Interviewer: A phenylalanine stands out on one helix of our target, a tetratricopeptide repeat protein from Roseburia inulinivorans, where it meets three aromatic side chains of a 73-residue minibinder.

The target sequence is: MKLLDLPLAEKNMLSALDFAEKSNDLISIGCAYRGLGEILKSSDKAEDAAVYFEKAITAFQKAGDTYGVEEVKELMSK

The starting binder is: SLKEEILKEVEEVGKEYGLSDEEIKQAKEYIVEAFKESEDGDPISVYAYLLRGARFSLKIRLAFAEVFAELFN

The predicted pose of the binder on its target:
């Protein structure tokens, strides 16, 4: 299953983030950062994952998406 | 067309990521909706809508990420 190929997942989600940033859509940016955090957490890279989760929170906060913020905080608490 | 290429690739890539038939159908619905919402089918706008649409499914977002990587890389 390709979910076990975590380096590829990270590379592809970084490309997704690039698309999202070019769109200036804060919710899509938040979703891409959350995806990166989720991938890195699955890779046992909690410090790196936390950096992306914080960026996701910032994007969701700017969008006024309180559900997105709380969802990320739940992922960070495990 | 770009829409048709994405629809074709998401089925193949989705199976590789272990998406069920129902999840693949949902992913295709996100693609159709994204093209309705974007101006002129611009890939940047389309992908933004896809990321928002599939916000609750990491597997679907990963499938989209690979499809776009294959088509634009």

Designer: That residue is target F19. All structures and binding effects here are inferred by computation, not observed.

Interviewer: Binder A65, on helix 4, rests against target N12. What does A65K do?

Designer: Predicted binding is far weaker, and no reliable binding arrangement emerges. A long, charged side chain probably lacks room there.

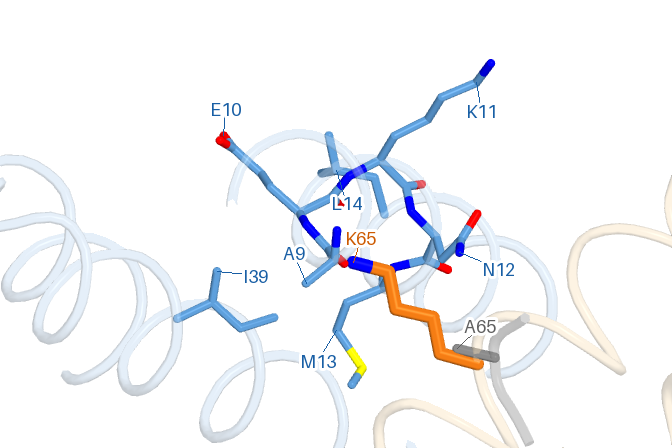
A65K is overlaid on the parent pose near target N12 and M13, with the old side chain gray, the new orange and target residues blue. These views use one predicted model apiece and draw its polar contacts as dashes; a bond that most other predictions lack is treated as absent in the text.

Interviewer: And A65M+E66K+A69G? Binder A65 contacts target N12, A69 grazes it, and E66 forms a salt bridge with target K2.

Designer: A large predicted loss, again without a dependable pose. Crowding, charge repulsion or a helix loosened by glycine could each contribute.

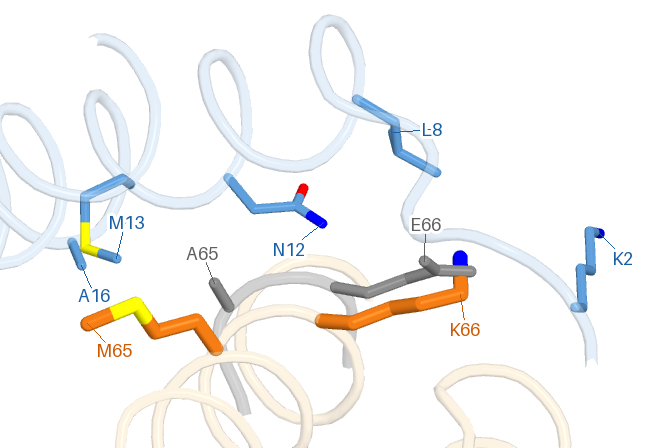
A65M+E66K is shown near target K2 and N12.

Interviewer: Binder F56, in a loop, lies against target Y67. How does F56M fare?

Designer: It is expected to enhance affinity, and this variant becomes the parent sequence. M56 finds no lasting partner, binder R55 loses its bonds to target R34 and D65, and binder R61 loses its hydrogen bond to target C31. These contacts don't explain the gain.

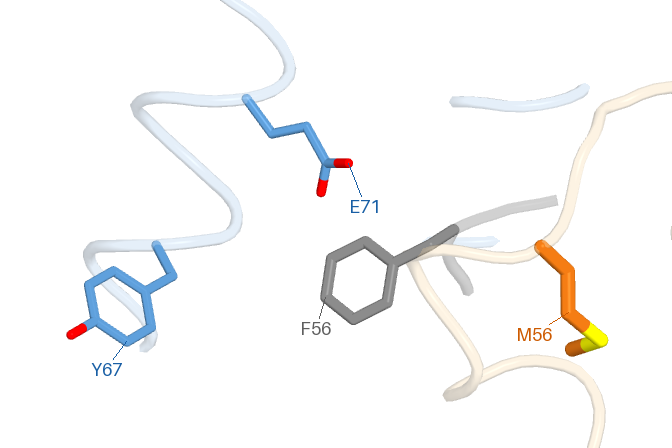
F56M appears beside target Y67 and E71.

Interviewer: Binder E16 and E66 both form salt bridges with target K2. What about E16Q+E66L?

Designer: That variant is inferior by the score. Q16 disengages, while L66 meets target N12 and binder L62 reaches target L4. Removing both negative charges near the target lysine may be the cost, though neither substitution is isolated.

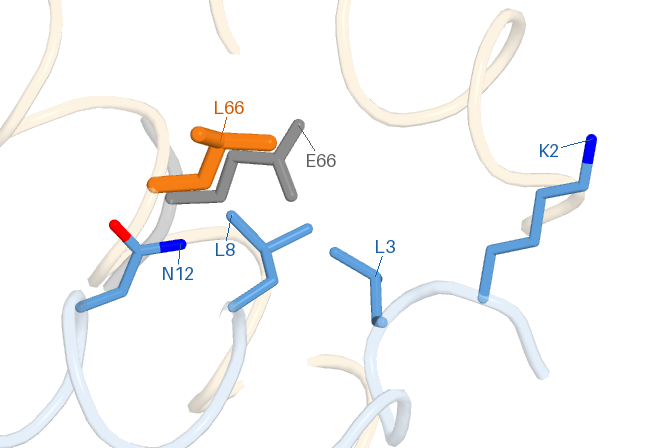
E66L is drawn with target K2, L8 and N12.

Interviewer: Consider Y47L+R52K+K59E. On helix 3, binder Y47 touches target A16 and F19, while R52 pairs with target D25 and lies along I27 and S28. On helix 4, binder K59 touches target L3.

Designer: Predicted binding is stronger, so all three enter the parent sequence. L47 and K52 keep the same partners, and E59 meets target M1. Binder E66 trades its salt bridge for contact with target N12, while binder E16 and L51 lose packing against target K2 and S28, respectively. Leucine apparently suffices for the hydrophobic patch and lysine for the charge pair, but the credit can't be divided.

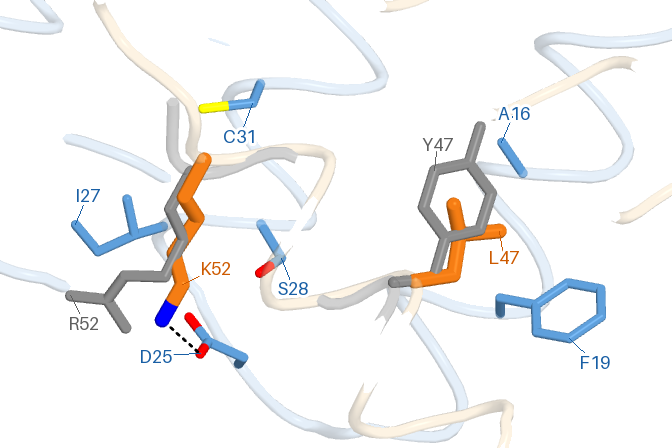
Y47L+R52K is shown with target A16, F19 and D25.

Interviewer: What happens with A48T+K52L+L62V? Binder A48 hydrogen-bonds through its backbone to target S28, K52 pairs with target D25, and L62 nestles against target A9 and I39.

Designer: It is computed to be highly unfavorable, and the binder can't be placed with confidence. Leucine cannot keep the salt bridge, threonine may crowd the interface, and valine may fall short of its hydrophobic partners.

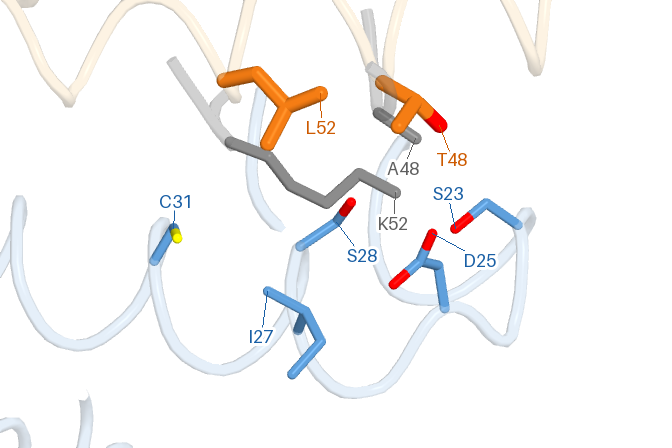
A48T+K52L is overlaid on the parent pose near target D25, I27 and S28.

Interviewer: And M56D+E66Q? Binder M56 has no stable contact, and E66 touches target N12.

Designer: A predicted gain, and both join the parent sequence. Q66 stays on target N12, while D56 sits near target E71, a like charge that should hardly help. However, binder R55 regains target D65, R61 again bonds to the backbone of target C31, and L58 adds target G35. The loop may settle better, though either substitution could be responsible.

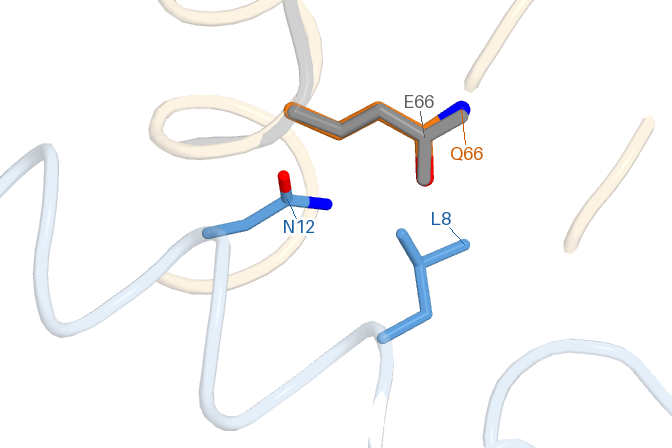
E66Q appears beside target L8 and N12.

Interviewer: Take A48Q+L62W+A69Y. Binder A48 bonds to target S28, L62 contacts target A9, M13 and I39, and A69 brushes target N12.

Designer: This is expected to reduce affinity sharply. Q48 touches target S23 and D25 in place of the S28 bond. W62 keeps target A9 but exchanges M13 and I39 for L3. Y69 hydrogen-bonds to target K11 and touches N12 and S15, while binder L51 leaves target A16. Despite the new contacts, the added bulk probably spoils a close fit.

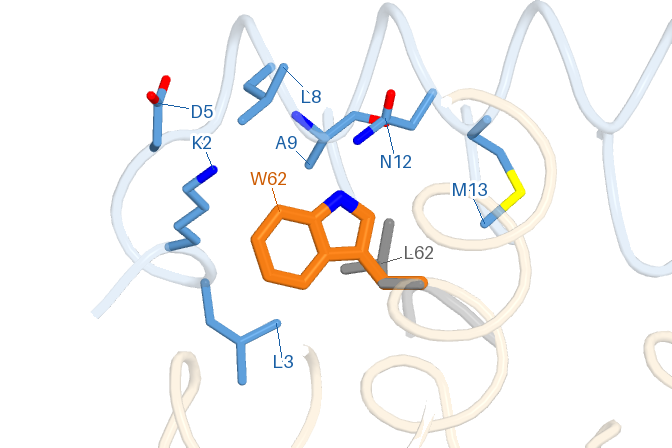
L62W is drawn with target L3, A9 and M13.

Interviewer: What of R55Q+L58V+F72Q? Binder R55 pairs with target D65, L58 covers target G35 and E38, and F72 leans on target F19.

Designer: It is far inferior by the score. The binder shifts, Q55 loses the salt bridge, V58 retains only target E38, and Q72 hydrogen-bonds to target N12 instead of covering F19. Losing a charge pair and nonpolar packing together plausibly accounts for it.

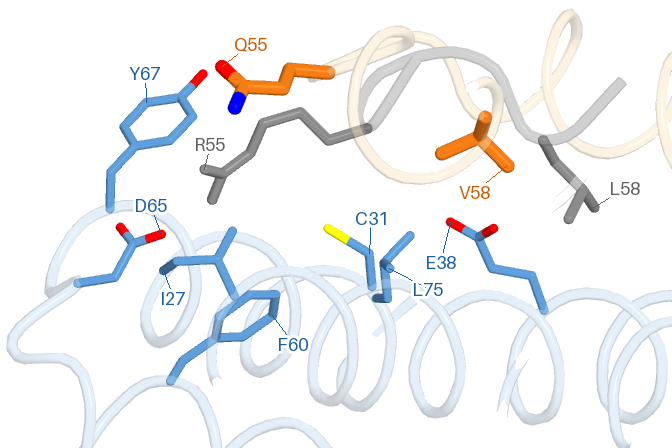
R55Q+L58V is shown near target E38, D65 and Y67.

Interviewer: Binder R61 bonds to the backbone of target C31 and pairs with target E38, close to the positive target R34. What does R61E do?

Designer: Predicted binding is about the same, so the parent sequence stays. E61 pairs with target R34 and touches M13. Binder A65 gains target M13 and A69 gains target N12, while L58 loses target G35. With both charges available on the target, one salt bridge seems to replace the other.

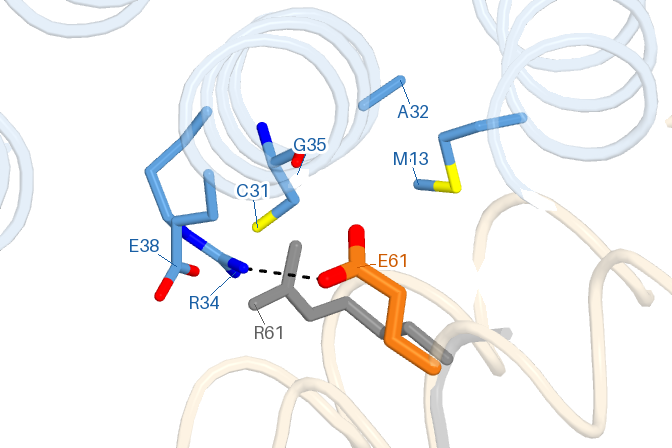
R61E appears among target M13, R34 and E38.

Interviewer: And S45N, at a helix 3 position with no regular target partner?

Designer: It is computed to be neutral and isn't kept. N45 only skims target S23, probably too lightly to matter.

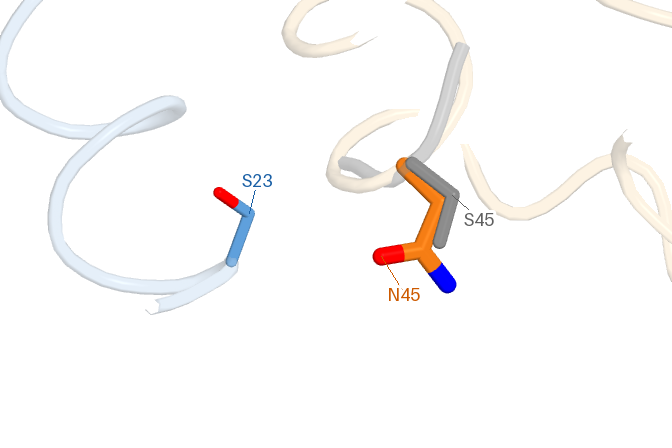
S45N is drawn beside target S23.

Interviewer: Binder A63, on helix 4, also lacks a partner. How about A63V?

Designer: The score is essentially level, and the parent sequence stands. V63 makes no lasting contact either, suggesting it lies outside the interface.

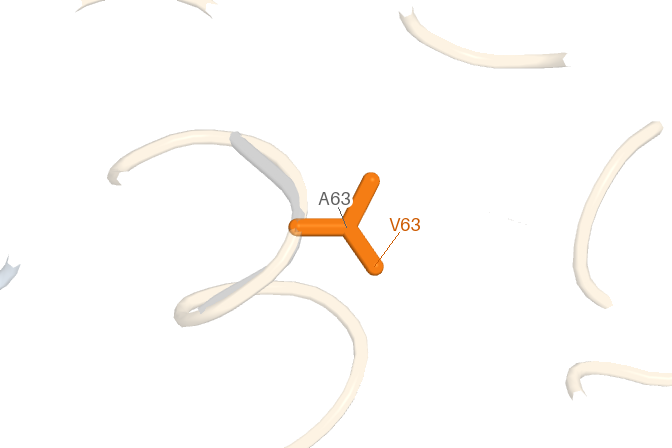
A63V is shown with no target residue close enough to draw.

Interviewer: What about I6V+I44S+A63V? Of these binder residues, only I44 engages the target, at K22 and S23.

Designer: Expected affinity hardly moves, and none is carried forward. S44 keeps both partners and adds target F19, so a large hydrophobic side chain seems unnecessary there. Binder L58 gains target M1, and L51 loses target A16.

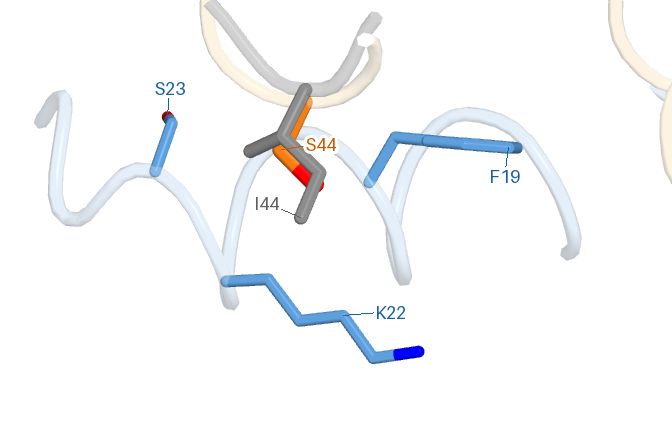
I44S appears with target F19, K22 and S23.

Interviewer: Binder L62 sits against target A9, M13 and I39. What does L62Y do alone?

Designer: Predicted binding is weaker. Like tryptophan, tyrosine touches target L3 and A9 but gives up M13 and I39. Binder A65 picks up target M13, and L51 leaves target A16. This hydrophobic patch appears to fit leucine better than a broad ring.

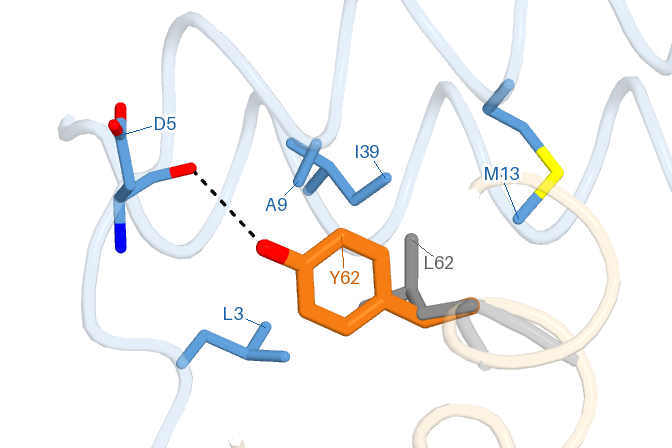
L62Y is drawn with target L3, A9, M13 and I39.

Interviewer: And Y17Q+Q26E+I44S? Binder Y17, on helix 1, touches target K2 and L3, Q26 on helix 2 has no partner, and I44 meets target K22 and S23.

Designer: There is no clear predicted gain or loss, so the parent sequence remains. Q17 just grazes target L4, E26 stays unengaged, S44 again adds target F19, and binder L51 loses target A16. The tyrosine's packing looks dispensable in this combination.

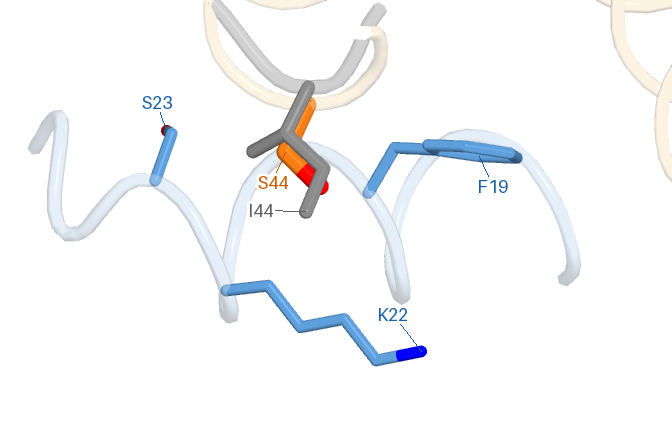
I44S is shown beside target F19, K22 and S23.

Interviewer: Binder A65 still rests on target N12. How does A65S fare?

Designer: It is comparable by the score and isn't adopted. S65 keeps that contact, suggesting that small size matters more here than a nonpolar side chain.

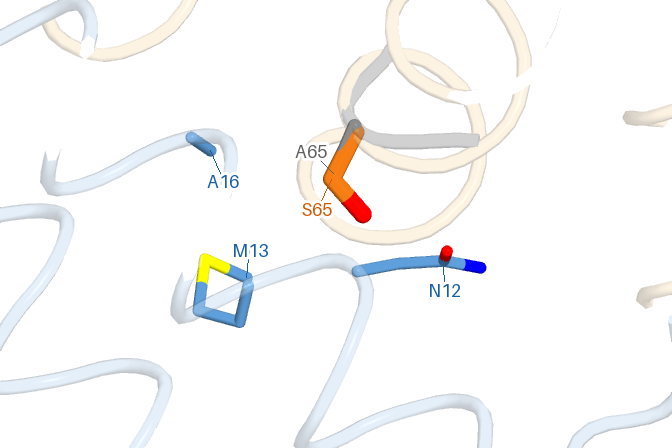
A65S appears near target N12, M13 and A16.

Interviewer: Which design is best overall?

Designer: The one carrying Y47L+R52K+F56D+K59E+E66Q, whose predicted binding is far stronger than the start's, with a confidently modelled interface.

Its sequence is: SLKEEILKEVEEVGKEYGLSDEEIKQAKEYIVEAFKESEDGDPISVLAYLLKGARDSLEIRLAFAQVFAELFN

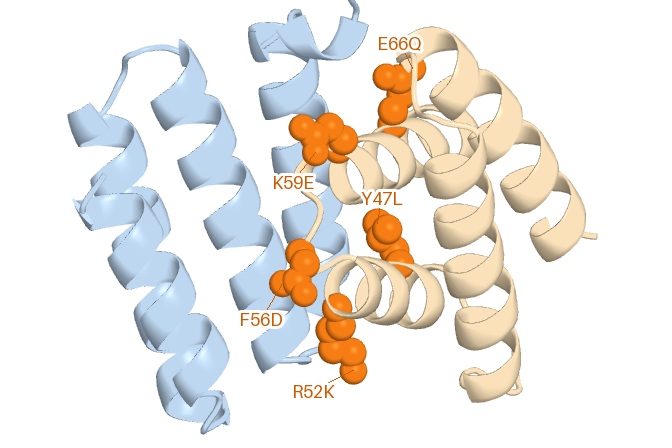
The whole final complex shows the target in pale blue, the binder in pale orange and side chains that differ from the start as orange spheres.

Interviewer: What does this target want from a binder?

Designer: The predictions favor a close fit along binder helices 3 and 4. Single substitutions support leucine at binder position 62, against target A9, M13 and I39, and a small alanine or serine at 65, against target N12. Binder position 61 accepts arginine or glutamate.

Evidence from combined substitutions is less certain. It favors hydrophobic cover for target F19, supplied by binder L47, F72 and the unvaried F68, along with a small residue at binder 48 and leucine at 58. Positive side chains at binder 52 and 55 complement target D25 and D65. Binder 56 needs no aromatic ring, and glutamine suits 66.

The predictions argue against long side chains at binder 65, aromatic rings at 62, and variants that strip away those salt bridges or both acidic residues near target K2.